Substitutions in a minibinder against a sulfotransferase

The target is the heparan-sulfate 6-O-sulfotransferase 1-like protein of Gordionus sp. m RMFG-2023, or possibly one domain of it.

Target sequence: MLREPMKRYVSEYNQIRRRGDWAEQFILCEKEVLIVRSTCFGHIQNFSELTLEEFVYCQNQWSNNRMTRHLADMSIIECDKSLSTEQKNHIMLESAKINLQLGLKVFGITEYVPETIYLFEKVLGISFSNKELLKNKESKSEDRIKCLDQDMLIKIAQNNQLDVKLYDFALELFRERLTKFGYNQGMVL

Starting minibinder, 66 residues: MSIFERLKIEFEALQRELFGNFFMEDKDDFIDYFKESIDSGEIPISESTTPEDVLLEFMAYLIEYA

Modelled complex:
Amino acid sequence: MLREPMKRYVSEYNQIRRRGDWAEQFILCEKEVLIVRSTCFGHIQNFSELTLEEFVYCQNQWSNNRMTRHLADMSIIECDKSLSTEQKNHIMLESAKINLQLGLKVFGITEYVPETIYLFEKVLGISFSNKELLKNKESKSEDRIKCLDQDMLIKIAQNNQLDVKLYDFALELFRERLTKFGYNQGMVL
Amino acid sequence: MSIFERLKIEFEALQRELFGNFFMEDKDDFIDYFKESIDSGEIPISESTTPEDVLLEFMAYLIEYA
Repeated sequence: MLREPMKRYVSEYNQIRRRGDWAEQFILCEKEVLIVRSTCFGHIQNFSELTLEEFVYCQNQWSNNRMTRHLADMSIIECDKSLSTEQKNHIMLESAKINLQLGLKVFGITEYVPETIYLFEKVLGISFSNKELLKNKESKSEDRIKCLDQDMLIKIAQNNQLDVKLYDFALELFRERLTKFGYNQGMVL
Repeated sequence: MSIFERLKIEFEALQRELFGNFFMEDKDDFIDYFKESIDSGEIPISESTTPEDVLLEFMAYLIEYA
């Protein structure tokens, strides 16, 4: 499931506070394990005390562009010491797009629940018996985004530029797949 | 084996079929949530529960909590 980058970022912040931890990532490079940790939060004994401002203003933490990082082949990118930041970002985004398009049988978008259910049912060849479970669900992240000032929103978007591009690509691909499987929103039957 | 253990194995196999080897955010957190919800009775399961039913619960979890 993909999510709008602002909502995904705020949702991860809320999750970190709920769990009291930050998600570390492990990358294997020729039997060497790279552990990606945040260095901005060393004064915090418990992540449940992490403020949104502290989270957003940590420039080099891997919560930034997390959807891209989950879909990209991060070993190719992080194990090559010769890559500039600009080169890493380009390769990471292209890798994530290819893997989204060719590596997954199906994906959903949390902003488009009926469309997501339709695609999953078509790919799985089933009808979900309890689709009402997803009806009228709203993320608490969306409510918090409405309360953020413009400077904070701009900073979150700057932190997630790859995820913004990936999400735009995903929306186009998702519309193409809906069409392929005969989804027709608004047609009278 | 328990109904939960069977569903976990089948759900993980279904995820690998649909999503390959790509790590999907919050899967392990969902499994813990799912077990706790079964134990509390909040999510009912039976011998007839399918891995696709678990996938739907995972989607609900992602919308609400992730």

All structures and effects on binding described here come from computer predictions, not from measurements.

The first step puts serine in place of the binder's Glu25 and isoleucine in place of Leu62, a pair predicted to be harmless. Position 25, in helix 2, gives up a salt bridge with target Arg8 and contact with His70, but also escapes the like charge of Glu12, so the effects may cancel. In helix 3, Ile62 keeps leucine's contact with target Met1 and backbone hydrogen bond to Arg3. The starting design remains the parent, the best design so far.

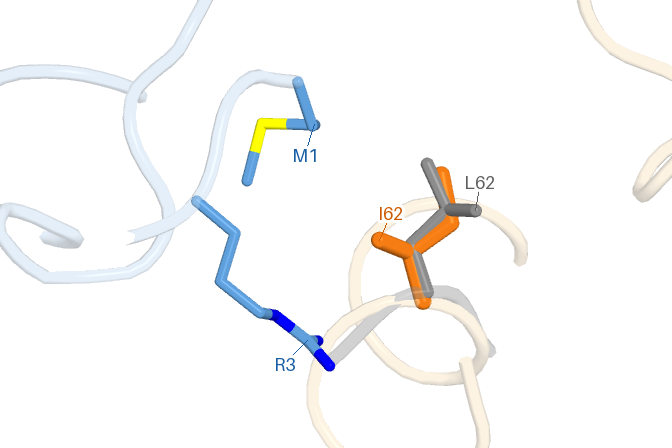
Isoleucine in place of Leu62 near target Met1 and Arg3, with the old side chain gray, the new one orange and the target blue. Each close-up shows one of several predicted models, with close polar atoms joined by dashes; the text counts only contacts that most of the models share.

Isoleucine in place of Met24, with alanine in place of Asp53, makes no predicted difference. Position 24 has no lasting target contact with either side chain, and Asp53 only grazes target Ser129, so there is little to lose. Neither substitution is kept.

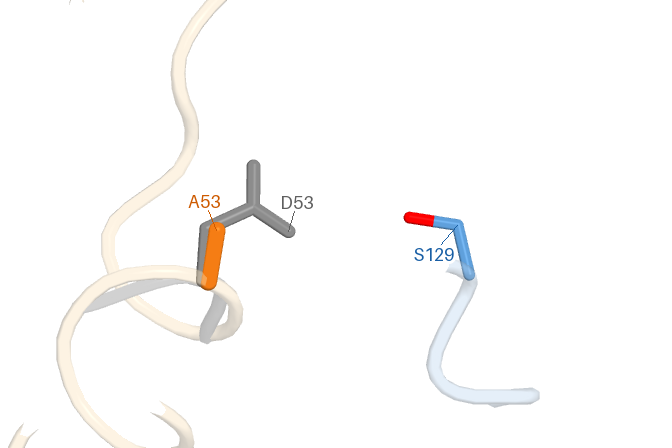
Alanine in place of Asp53, with target Ser129.

With arginine in place of both Gly20 and Tyr61, the binder is far less likely to bind, by the model. Neither original residue holds on to the target, and the variant cannot be placed reliably, so contacts offer no explanation. Loop glycines often adopt backbone angles that other residues resist, so the fold may suffer. The parent stands.

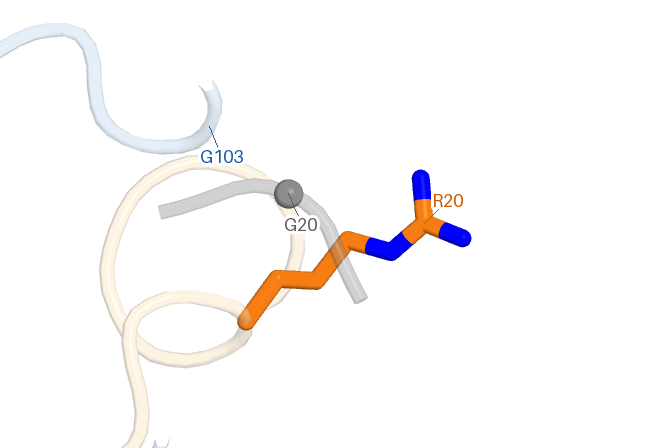
Arginine in place of Gly20 near target Gly103, with the variant laid onto the parent's pose.

Leucine in place of Phe23 and phenylalanine in place of Leu62 bring a predicted gain. Loop position 23 trades packing against target His70 for a backbone hydrogen bond to it. The larger ring at 62 keeps the Met1 and Arg3 contacts and also reaches target Thr110. Elsewhere, binder Leu56 picks up target Leu133, and Glu64 meets Lys140. Either substitution could be responsible, and both enter the new parent.

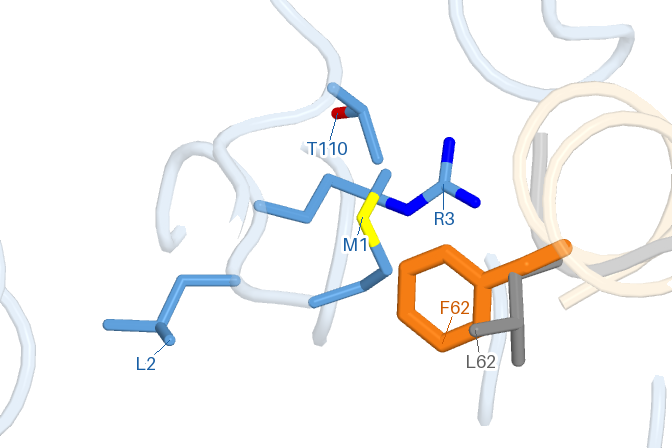
Phenylalanine in place of Leu62, with target Met1, Arg3 and Thr110.

Next, leucine in place of Asp26 and glutamine in place of Phe62 are expected to help. Position 26, in helix 2, loses its hydrogen bond to target Gln15 without finding a steady replacement. Gln62 lets go of Thr110, but its amide can donate a hydrogen bond, and it makes one to the backbone of target Met1. Binder Ile63 now touches Met1 too. The new bond may contribute, though its effect is not isolated. Both substitutions carry forward.

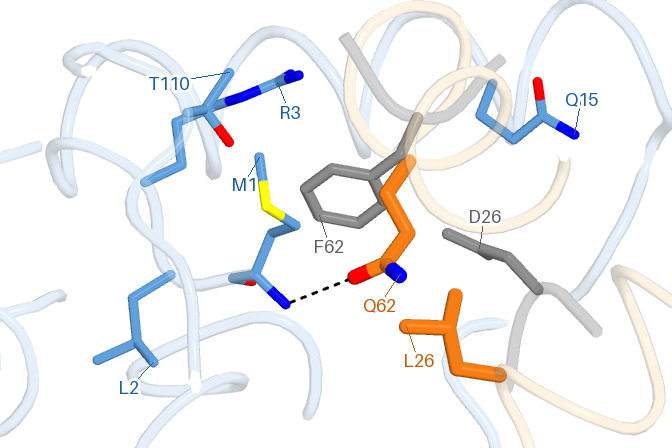
Glutamine in place of Phe62 and leucine in place of Asp26, with target Met1, Arg3, Gln15 and Thr110.

A variant with leucine in place of Glu17 and glutamine in place of Glu25 is level with the parent by the score. Glu17, in helix 1, lies against target Lys105 and forms a salt bridge, whereas leucine hardly reaches it. Position 25 is marginal before and after. Exposed salt bridges compete with water, which may be why this one seems dispensable. The parent is retained.

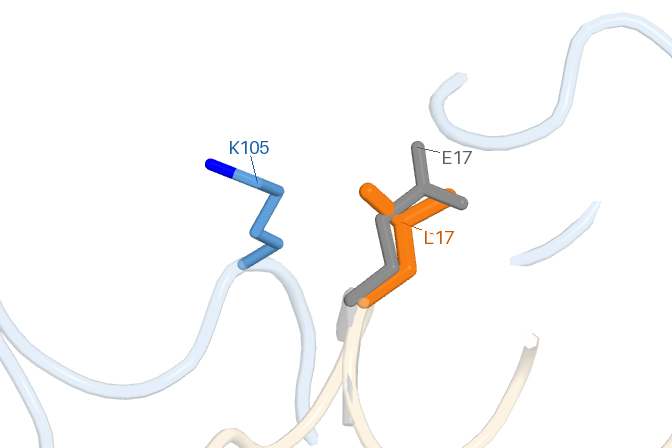
Leucine in place of Glu17, with target Lys105.

Leucine in place of Phe22, together with valine in place of Leu23, is predicted to be harmful. The Phe22 ring spreads across target Leu71, Asn99, Gly103 and Leu104, while leucine reaches only Leu104. Val23 meets target His70 through a backbone hydrogen bond, and Gln62 loses its bond to Met1. Poorer coverage of this largely nonpolar patch is a plausible cause, and the pair is dropped.

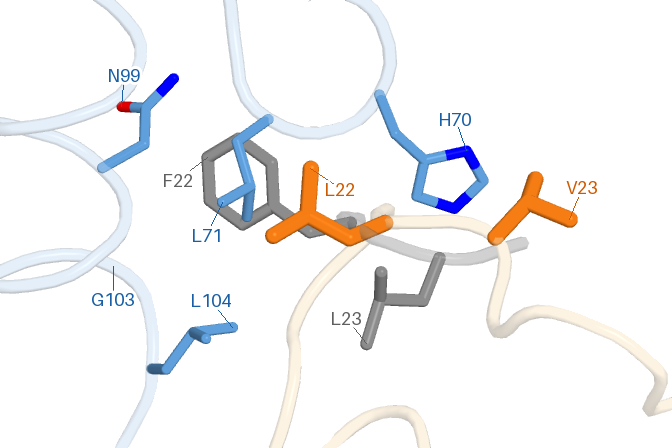
Leucine in place of Phe22 and valine in place of Leu23, with target His70, Leu71, Asn99, Gly103 and Leu104.

A large predicted loss follows from histidine in place of Gln62 and threonine in place of Tyr65. His62 still touches target Met1 but lacks the bond to its backbone. Thr65 gains a backbone hydrogen bond to target Ser11, which tyrosine only brushes. These small shifts do not account for so large a drop, although threonine's β-branched side chain may unsettle the end of helix 3. Neither is adopted.

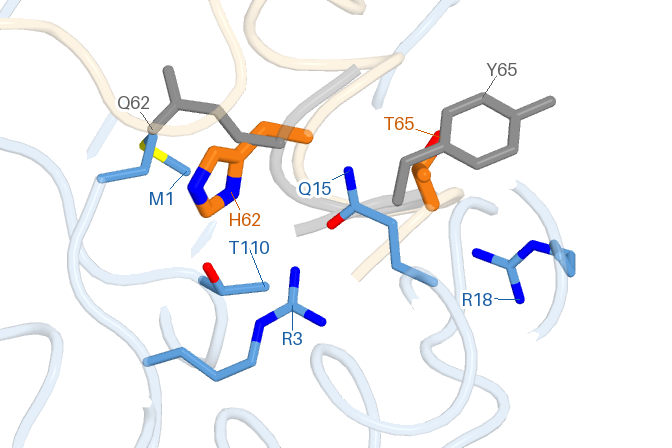
Histidine in place of Gln62 and threonine in place of Tyr65, with target Met1, Arg3, Gln15 and Arg18.

Alanine in place of Glu57 and valine in place of Ala66 give a design inferior by the score. Shortening residue 57 nearly removes its contact with target Leu133, which neighboring Leu56 also loses. At the binder's C-terminus, Val66 lacks alanine's backbone hydrogen bond to target Arg3. Either change could matter, and the parent stays.

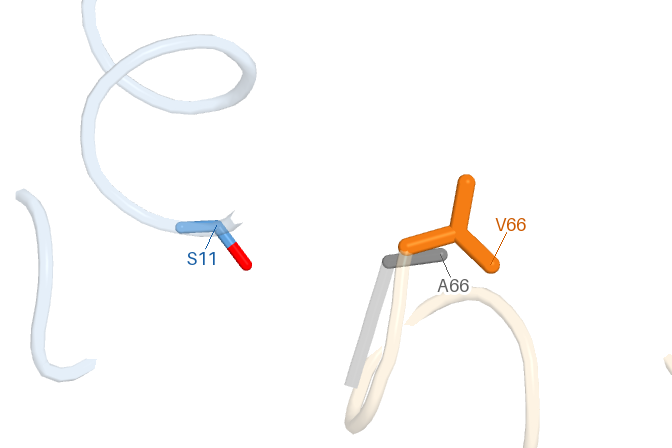
Valine in place of Ala66, with target Ser11.

Arginine in place of Glu17 and glutamate in place of Leu56 are expected to hurt badly. Arg17 sets a positive charge beside target Lys105. Leu56 sits among target Phe128, Asn130, Leu133 and Leu134; glutamate loses Leu133 while adding hydrogen bonds to Ser129 and the Asn130 backbone. Those bonds may not repay the cost of stripping water from a carboxylate among oily neighbors, and the repulsion at 17 may add to it. Both are discarded.

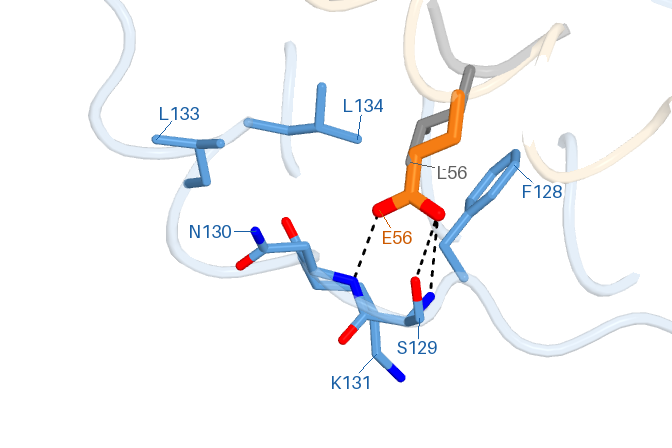
Glutamate in place of Leu56, with target Phe128, Ser129, Asn130, Leu133 and Leu134.

Tryptophan in place of Glu57, with asparagine in place of Ala66, leaves predicted binding about the same. Trp57 maintains contact with target Leu133, while Asn66, like valine, loses the Arg3 bond. This hints that the earlier loss with Ala57 and Val66 owes more to uncovering Leu133, or to valine itself, than to that bond. The parent is unchanged.

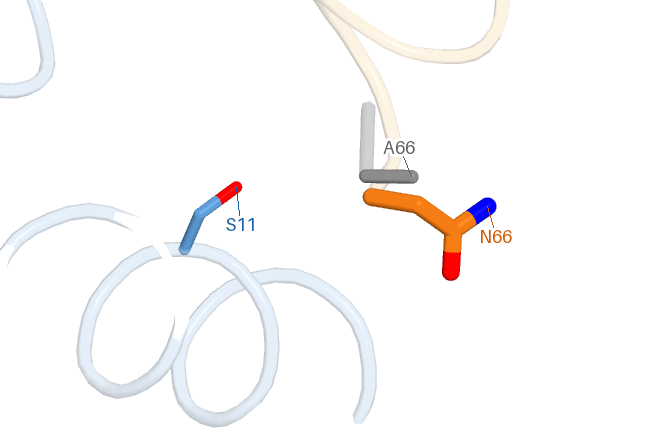
Asparagine in place of Ala66, with target Ser11.

With phenylalanine in place of Leu23 and isoleucine in place of Ala66, the design is more likely to bind, by the model. The restored ring at 23 touches target Leu71 and Leu104 as well as His70. Ile66 swaps the backbone bond to target Arg3 for one to Ser11 and rests against Trp22, and Tyr65 also bonds to Ser11. Added nonpolar contact at either site could explain the gain. This becomes the parent.

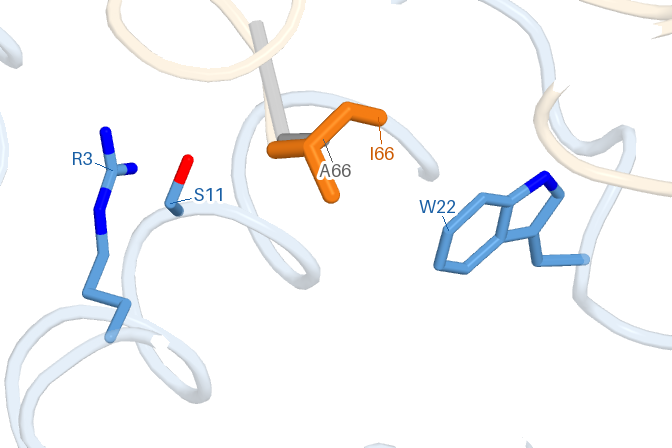
Isoleucine in place of Ala66, with target Arg3, Ser11 and Trp22.

Histidine in place of Ile63 and tyrosine in place of Ile66 are predicted to be harmless. His63 loses target Met1 but retains Arg3, Thr110, Leu134 and Lys137. Tyr66 keeps Ser11 and Trp22 and adds hydrogen bonds to Arg3 and Gln15. The extra bonds yield no net predicted benefit, so the isoleucines stay.

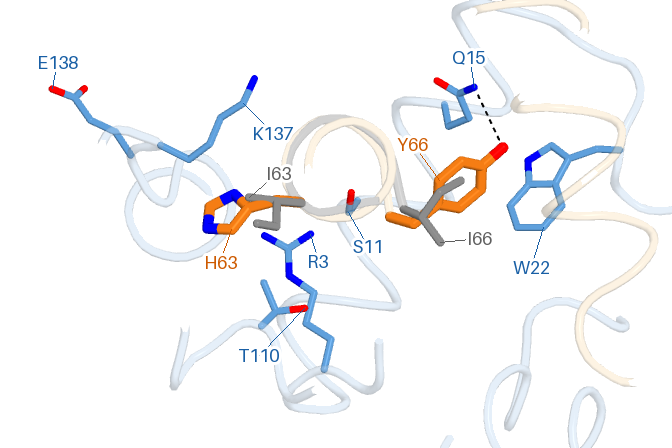
Histidine in place of Ile63 and tyrosine in place of Ile66, with target Arg3, Ser11, Gln15, Trp22, Thr110 and Lys137.

Glycine in place of Phe19, with histidine in place of Asp29, is far inferior by the score. Phe19, in helix 1, nestles against target Leu104, Val106 and Phe120. Glycine probably leaves a cavity and weakens the helix, and binder Glu17, Leu18 and Phe23 lose contacts too. His29 rests against target Asp21 and Trp22, where aspartate faced a like charge and made a hydrogen bond, respectively. The missing ring is the likelier cause, and the parent holds.

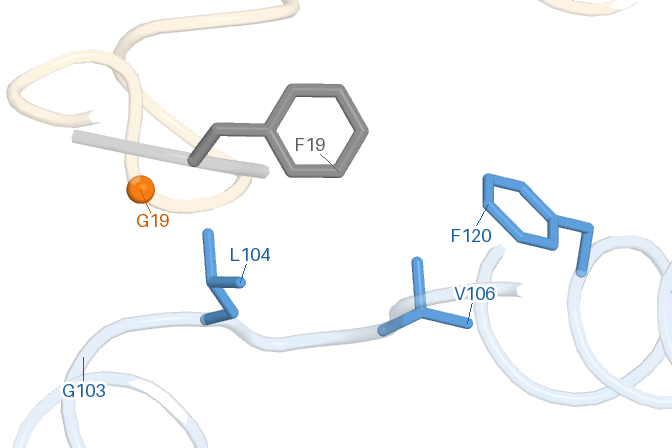
Glycine in place of Phe19, with target Gly103, Leu104, Val106 and Phe120.

Glutamine in place of Asp29 and valine in place of Ile66 produce a predicted loss. Gln29 escapes target Asp21 and touches Arg19, but gives up the hydrogen bond to Trp22. The shorter Val66 keeps its Ser11 bond yet no longer reaches Trp22. Both substitutions thus retreat from the same tryptophan, a possible cause, and neither is kept.

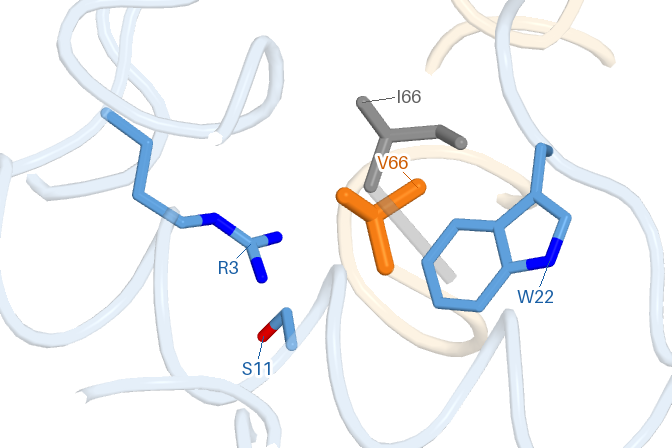
Valine in place of Ile66, with target Arg3, Ser11 and Trp22.

The best design overall differs from the start by Leu26, Gln62 and Ile66. It is far superior by the score, and its interface is confidently predicted.

Final sequence: MSIFERLKIEFEALQRELFGNFFMELKDDFIDYFKESIDSGEIPISESTTPEDVLLEFMAYQIEYI

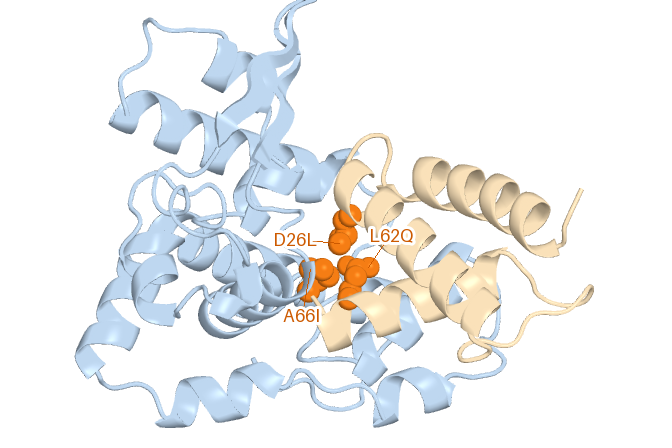
The final complex, with the target pale blue, the binder pale orange and side chains that differ from the start as orange spheres.

For this target, the predictions favor broad nonpolar coverage, though paired substitutions make each position's share an inference. They favor aromatic rings at binder positions 19 and 22, with another fitting well at 23, over target Leu71, Leu104, Val106 and Phe120. Binder Leu18, Leu55 and Met59, never varied, extend that surface. Leucine suits position 56 beside target Phe128 and Leu134, and position 57 appears to need enough length to reach Leu133.

Near the binder's C-terminus, the predictions favor glutamine at 62, bonded to the target's Met1 backbone, and isoleucine or tyrosine at 66 against target Trp22, which binder Leu26 and Asp29 also touch. Salt bridges from positions 17 and 25 look optional. The predictions disfavor shrinking the rings at 19 and 22, valine at 66, and the pairings of Arg17 with Glu56, Arg20 with Arg61, and His62 with Thr65.